Engineer: The target is a haloacid dehalogenase-like hydrolase from the FCB group, possibly a single domain of it: MIYFGDGETDIPCMKMVKQNGGYSIAVYNPSKKGKKDIAKKLISEDRVNFVCSADYKKSSDIYEVVTTILQKIKRDYDFDTLLQKHKNLAK

The starting design is an 88-residue minibinder: GPPSGRAINVIRFRAGGYYYDLIIPVDFDGESDEDPDEELSRARRRLRLLSDDEDAIERAIRMARNILEAARRLGIRAVILKPRVRRQ

Predicted starting complex, target first:
């Protein structure tokens, strides 16, 4: 699971996703005071995997994070697909 | 065990006393040429049936666009399911 949540109201859910081997992303509004500092604290406390700005005019953080996560998952899937192909030779 | 050929993206945020939820499954074991703009247009229309808050709707759509565009770049099929808006 890849979970994009509000950094103040979804913390227990985001931590649970991370603990179960998923990916949790706290998304914060950079125009609101103190939101970035709250998001930094979530990272330092190991409660989420990533923190992204929700600047809707410059939302490159979200794209970079989701691209990287999907690349990792796809590579793991392709790796295990290849492993399964080789295990099938033994049948 | 072996990895699933699927991953599920969940978008959840709060605006104006409401929760906005979008679910975006992606599939790695097939190829799709689905147009992100078609998926986003459908999701926007559905959200407008549930909410008058255009800023919140566009927030949800821009987050979903990032996911759909990342999936398309990687050749991964992605669709938007069941946009929801629920009172907090």
């Amino acid at each position: 699971m890849i979970y994009f949540g509000d950094g103040e109201t979804d913390i227990p859910c985001m931590k649970m996703v991370k603990q179960n081997g998923g990916y949790s992303i706290a998304v914060y509004n950079p125009s609101k005071k103190g939101k970035k500092d709250i998001a930094k604290k979530l990272i330092s406390e190991d409660r989420v995997n990533f923190v992204c700005s929700a600047d809707y005019k410059k939302s490159s953080d979200i794209y970079e994070v989701v691209t990287t996560i999907l690349q990792k998952i796809k590579r793991d899937y392709d790796f295990d697909t290849l492993l399964q192909k080789h295990k099938n030779l033994a049948k | 065990g072996p990895p699933s050929g699927r991953a599920i993206n969940v978008i959840r945020f709060r605006a104006g006393g409401y929760y906005y939820d979008l679910i975006i499954p992606v599939d790695f074991d097939g190829e799709s040429d689905e147009d992100p703009d078609e998926e986003l247009s459908r999701a926007r229309r559905r959200l407008r049936l549930l909410s008058d808050d255009e800023d919140a709707i566009e927030r949800a759509i821009r987050m979903a666009r990032n996911i759909l565009e990342a999936a398309r770049r990687l050749g991964i099929r992605a669709v938007i399911l069941k946009p929801r808006v629920r009172r907090q």

How does it sit?

Analyst: Every structure and outcome here is computed, and none comes from a binding measurement. The binder's first strand pairs with a target strand, its Ile8, Val10 and Arg12 making backbone hydrogen bonds to target Ile2 and Phe4. Its second helix lies along the target helix carrying Ile62, Val66 and Leu70. Farther along that helix, binder loop residue Phe28 meets target Ile73, Lys74 and Tyr77.

Engineer: What happens with methionine in place of Phe13, isoleucine in place of Ala71 and glutamate in place of Arg73 in the binder?

Analyst: This mutant is predicted to impair binding. Glu73 gains a salt bridge to target Lys58, but Ile71 only grazes target Leu70, and position 13 stays off the interface. Binder Ala70 and Ile76 lose their contacts with target Thr67 and Lys74, which may outweigh the new charge pair. The starting design remains the parent sequence.

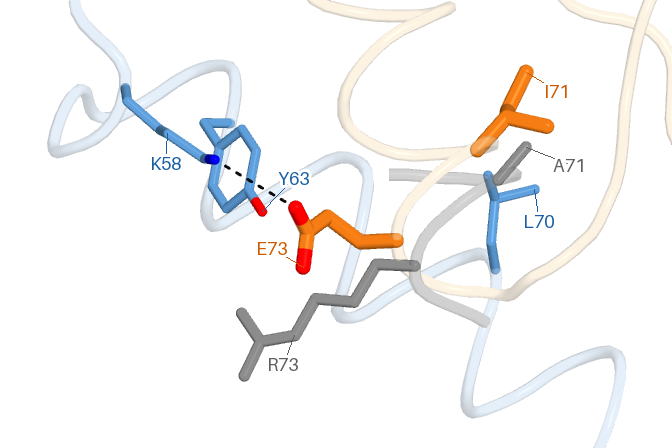
Glutamate in place of Arg73 and isoleucine in place of Ala71 near target Lys58, Tyr63 and Leu70, with old side chains gray, new ones orange and target residues blue. Here and below, any dashes link polar atoms that lie close in one sampled model; only those that persist from model to model count as bonds in the text.

Engineer: And alanine in place of Ser4, with asparagine in place of Leu74?

Analyst: Predicted binding is about the same, so neither is kept. On the binder's helix, Leu74 lies against target Leu70 and Gln71. Asparagine gives up the former and hydrogen bonds to the latter, plausibly an even trade. Position 4 stays peripheral.

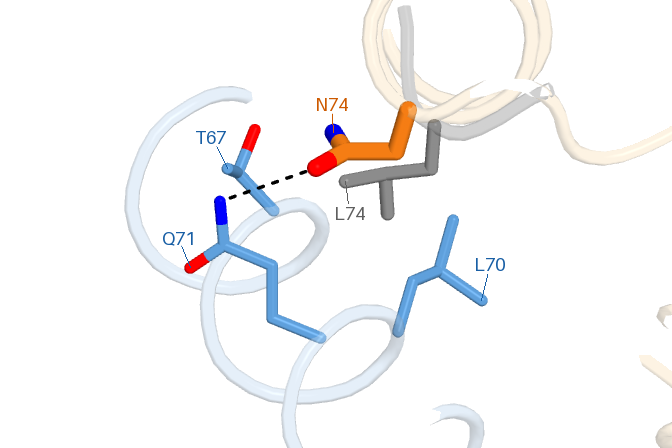
Asparagine in place of Leu74, beside target Thr67, Leu70 and Gln71.

Engineer: What about glutamate in place of Asp55 and isoleucine in place of Asn66?

Analyst: The pair is predicted to improve binding, and this mutant becomes the parent sequence. In the helix, Asn66 touches target Ile62 and Tyr63, whereas isoleucine reaches target Tyr56, Tyr63 and Val66. A hydrocarbon probably suits that aromatic and aliphatic patch better than an amide. Position 55 makes no lasting contact, although the mutations are not tested separately.

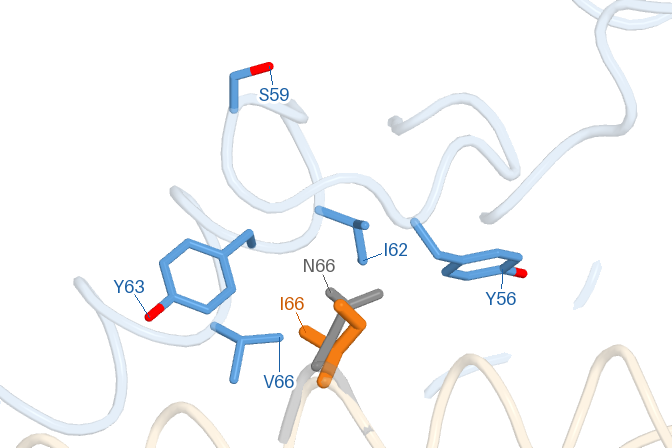
Isoleucine in place of Asn66, among target Tyr56, Ile62, Tyr63 and Val66.

Engineer: How do isoleucine in place of Asn9 and tyrosine in place of Leu74 fare?

Analyst: They leave predicted binding essentially unchanged, and the parent sequence stands. On the strand, Ile9 covers target Ile2 and Phe4, as asparagine already does. Tyr74 keeps target Gln71 but exchanges Leu70 for Thr67, so the ring seems merely to relocate contact.

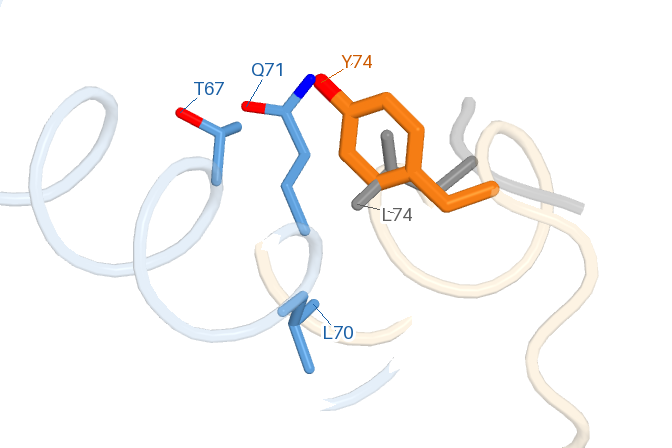
Tyrosine in place of Leu74, beside target Thr67, Leu70 and Gln71.

Engineer: Suppose the helix has leucine in place of Ala71 and phenylalanine in place of Leu74.

Analyst: That is predicted to impair binding severely. Leu71 engages target Leu70 more fully than alanine, and Phe74 retains target Leu70 and Gln71. Yet the binder's strand loses contacts with target Met1 and Phe4, along with Arg12's salt bridge to target Asp10. The combined bulk may lever the binder out of position.

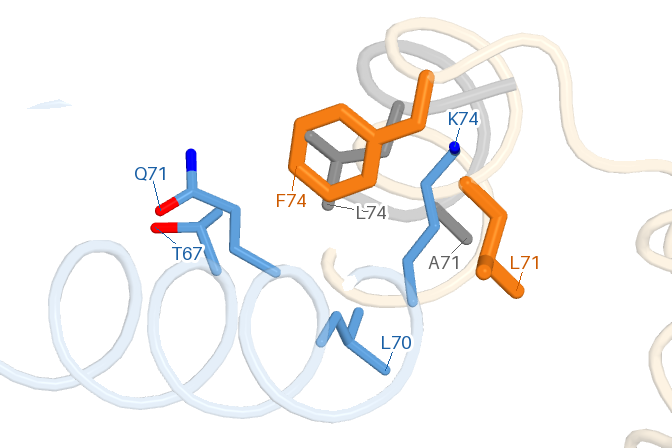
Phenylalanine in place of Leu74 and leucine in place of Ala71, near target Leu70, Gln71 and Lys74.

Engineer: What of asparagine in place of Tyr19 and leucine in place of Met63?

Analyst: Little change in binding is predicted, and neither carries forward. On the second strand, Asn19 loses tyrosine's hydrogen bond to the backbone of target Thr9. In the helix, Leu63 keeps target Phe4 and Ile62 but drops Tyr56. The contacts do not explain why these losses are tolerated.

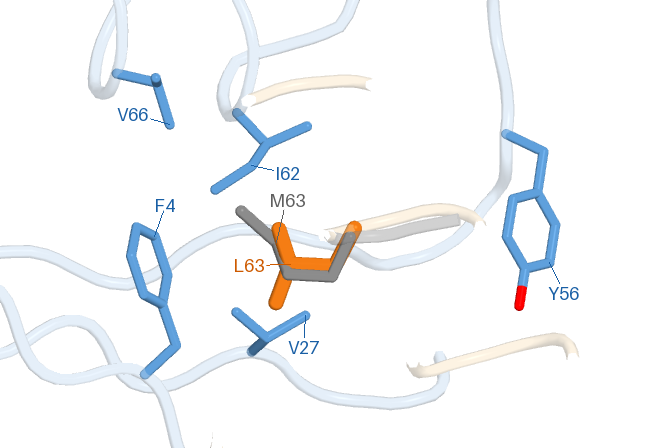
Leucine in place of Met63, among target Phe4, Tyr56 and Ile62.

Engineer: And valine in place of Asn9, with serine in place of Arg14?

Analyst: Predicted binding holds level, so the parent sequence stays. Val9 meets the same target Ile2 and Phe4, while the short serine nearly loses target Thr9. Binder Arg12 and Tyr19 pick up contacts on that target loop, perhaps compensating.

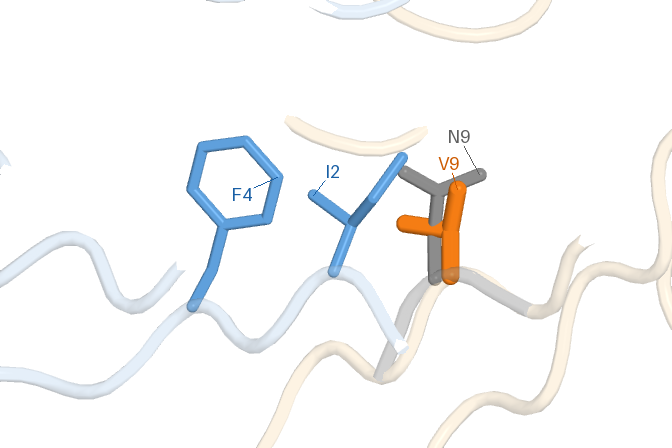
Valine in place of Asn9, beside target Ile2 and Phe4.

Engineer: What follows from alanine in place of Gly5 and alanine in place of Arg12?

Analyst: The mutant is predicted to bind about as well and is set aside. Arg12's hydrogen bond to target Tyr3, backbone pairing with Phe4 and salt bridge to Asp10 all disappear, as does Gly5's faint contact with target Tyr77. The contacts give no clear reason why this costs so little.

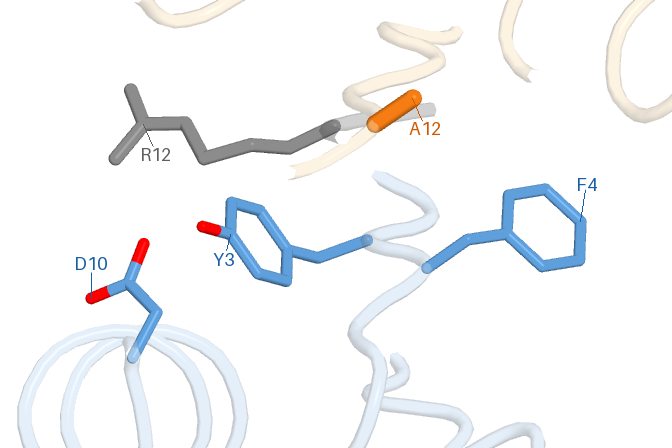
Alanine in place of Arg12, near target Tyr3, Phe4 and Asp10.

Engineer: Consider leucine in place of Ala7, glutamine in place of Phe28 and alanine in place of Ile76.

Analyst: Together they are predicted to impair binding greatly. Gln28 keeps target Lys74 but loses Ile73 and Tyr77, and Ala76 no longer reaches that lysine. Leu7 touches target Ile73 as alanine does. Stripping hydrophobic cover from the binder's loops is a likely cause, though no single mutation can be blamed.

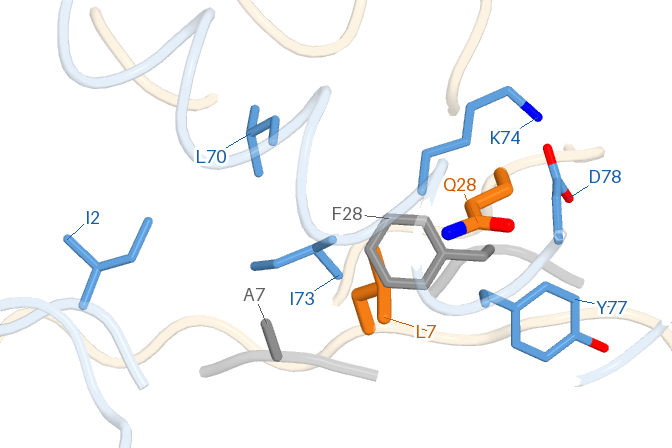
Glutamine in place of Phe28 and leucine in place of Ala7, near target Ile2, Ile73, Lys74 and Tyr77.

Engineer: How about valine in place of Asn9, leucine in place of Phe28 and asparagine in place of Arg59?

Analyst: This combination is predicted to improve binding, and all three enter the parent sequence. Leu28 preserves hydrophobic contact with target Ile73 and Tyr77 and adds a backbone hydrogen bond with Lys74. In the helix, Asn59 settles against target Tyr56, which arginine only skims. Val9 keeps the same partners. Binder Arg14 also gains salt bridges to target Asp6 and Glu8, while Arg12 loses its own. The credit cannot be divided among the mutations.

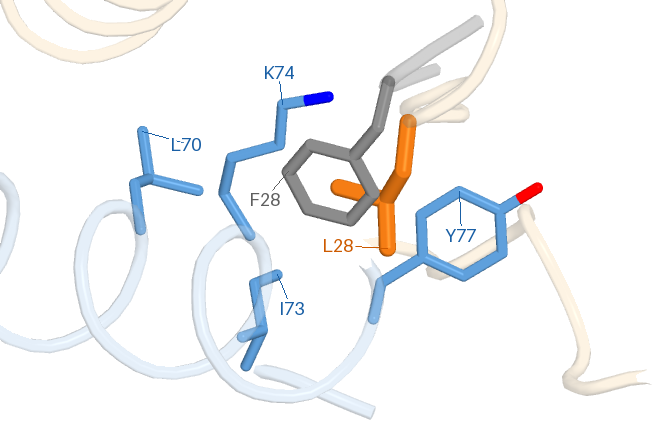
Leucine in place of Phe28, beside target Ile73, Lys74 and Tyr77.

Engineer: What do tyrosine in place of Arg14 and phenylalanine in place of Met63 do?

Analyst: They are predicted to impair binding. Phe63 adds target Val27 and Ile62 to methionine's partners, Phe4 and Tyr56. Tyr14, however, loses the salt bridges and leaves the target's acidic loop. The missing charge may be responsible, though crowding by the ring at 63 is also possible.

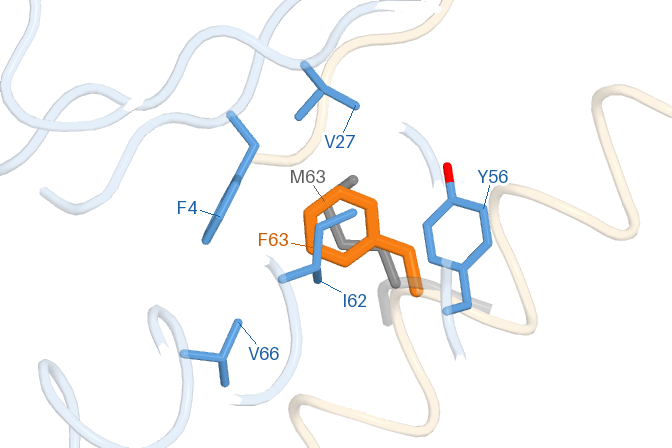
Phenylalanine in place of Met63, among target Phe4, Val27, Tyr56 and Ile62.

Engineer: And histidine in place of Ser4, with lysine in place of Asp29?

Analyst: The predicted effect on binding is neutral, so neither loop mutation is retained. Lys29 still rests against target Tyr77 without aspartate's hydrogen bond, suggesting that bond matters little. His4, like serine, hardly reaches the same ring.

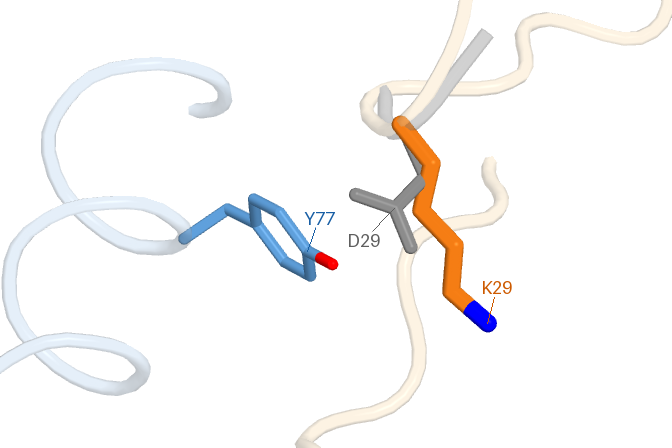
Lysine in place of Asp29, beside target Tyr77.

Engineer: What if the strand has alanine in place of Val10 and tyrosine in place of Arg14?

Analyst: Those mutations are predicted to impair binding. Ala10 maintains the backbone pairing but loses target Met1. Tyr14 touches target Thr9 yet cannot form salt bridges with Asp6 and Glu8. Both mutants with this tyrosine fare worse, which hints that the charge helps without isolating it.

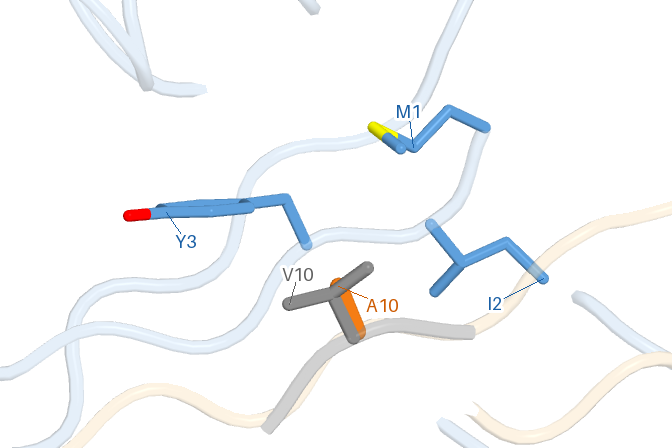
Alanine in place of Val10, beside target Met1, Ile2 and Tyr3.

Engineer: Take leucine in place of Val10, threonine in place of Ile11 and glutamate in place of Asp29.

Analyst: The set is predicted to impair binding. Leu10 also loses target Met1, and the smaller, more polar Thr11 scarcely reaches target Phe4. Glu29 reproduces aspartate's contacts with target Tyr77. Since position 10 keeps its backbone hydrogen bonds, poorer side-chain fit along the strand seems the likelier cause.

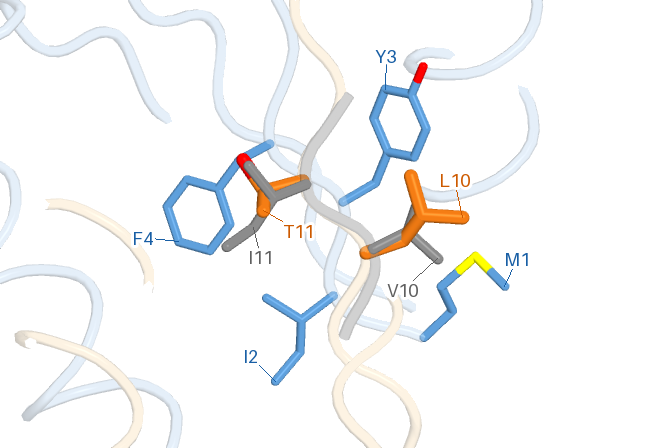
Leucine in place of Val10 and threonine in place of Ile11, along target Met1, Ile2, Tyr3 and Phe4.

Engineer: What about lysine in place of Ser4, threonine in place of Leu74 and valine in place of Ile76?

Analyst: This mutant is predicted to impair binding, so the parent sequence still stands. Local contacts do not explain it: Thr74 keeps target Leu70 and Gln71 and adds Lys74, Val76 retains that lysine, and Lys4 remains marginal. Farther away, binder Ile11 loses target Phe4 and binder Arg14 loses its salt bridges, possibly through a shift of the whole binder.

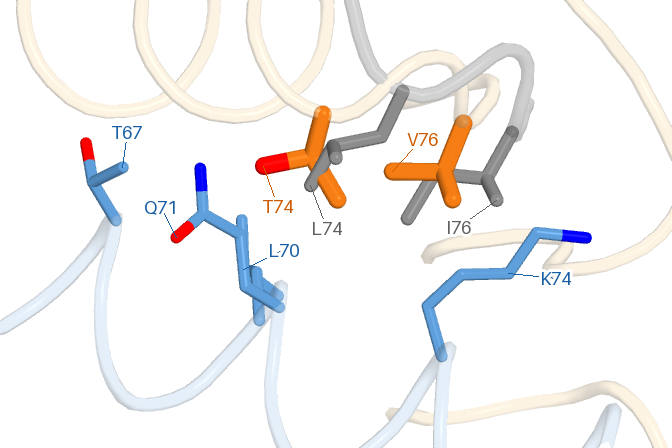
Threonine in place of Leu74 and valine in place of Ile76, near target Leu70, Gln71 and Lys74.

Engineer: How do leucine in place of Ala7 and leucine in place of Met63 fare?

Analyst: They are predicted to improve binding, and both join the parent sequence. Where Ala7 only brushes target Ile73, leucine spans target Ile2 and Ile73, bridging strand and helix. Leu63 holds target Phe4 and Tyr56 and adds Ile62, while binder Ile67 regains target Phe4. Fuller hydrophobic packing is a plausible reason. Each mutation appears in an earlier mutant that brings no gain, so the surrounding sequence seems to matter.

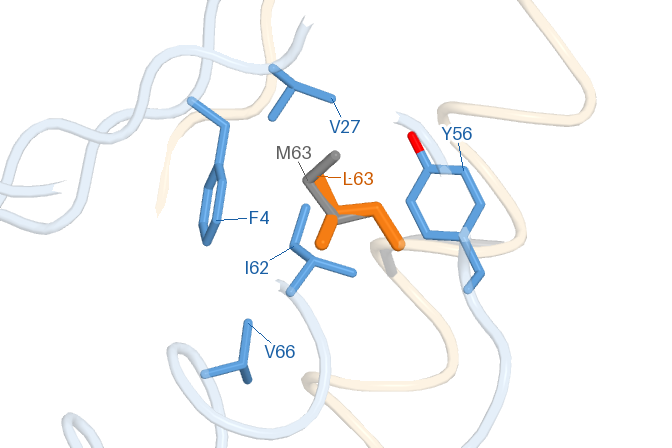
Leucine in place of Met63, among target Phe4, Tyr56 and Ile62.

Engineer: And serine in place of Pro3, with valine in place of Leu28?

Analyst: Predicted binding hardly moves, and neither is adopted. Ser3 trades proline's contact with target Tyr77 for Asp76 and hydrogen bonds to target Asp80. Val28 still covers target Ile73, Lys74 and Tyr77 but lacks the backbone hydrogen bond. With some packing lost elsewhere, gains and losses may cancel.

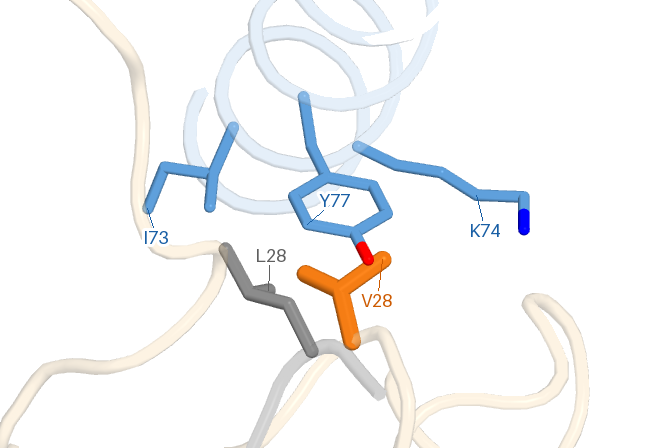
Valine in place of Leu28, beside target Ile73, Lys74 and Tyr77.

Engineer: Which design comes out best overall?

Analyst: The one carrying Leu7, Val9, Leu28, Glu55, Asn59, Leu63 and Ile66. Together these are predicted to improve binding greatly over the start, with a confidently modelled interface. Its sequence is: GPPSGRLIVVIRFRAGGYYYDLIIPVDLDGESDEDPDEELSRARRRLRLLSDDEEAIENAIRLARIILEAARRLGIRAVILKPRVRRQ

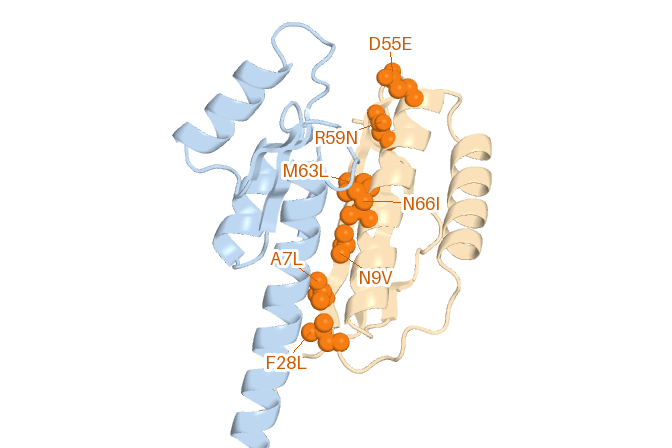
The whole final complex, with the target pale blue, the binder pale orange and side chains that differ from the start as orange spheres.

Engineer: What does this target want from a binder?

Analyst: The predictions favor a strand paired with target Ile2 and Phe4, carrying aliphatic side chains at binder positions 7, 9, 10 and 11, and arginine at 14 facing target Asp6 and Glu8. On the binder's helix, they favor leucine or isoleucine at 63, 66 and 67 against the patch around target Phe4, Tyr56 and Val66. In the loops, they favor hydrophobic residues at 28 and 76 to cover target Ile73, Lys74 and Tyr77.

The cautions all come from combined mutations. In the binder, the predictions argue against added bulk at 71, replacing Val10 or Ile11, tyrosine at 14, and a polar residue at 28 together with a shortened side chain at 76. Extra local contact appears to help little when the rest of the interface loosens.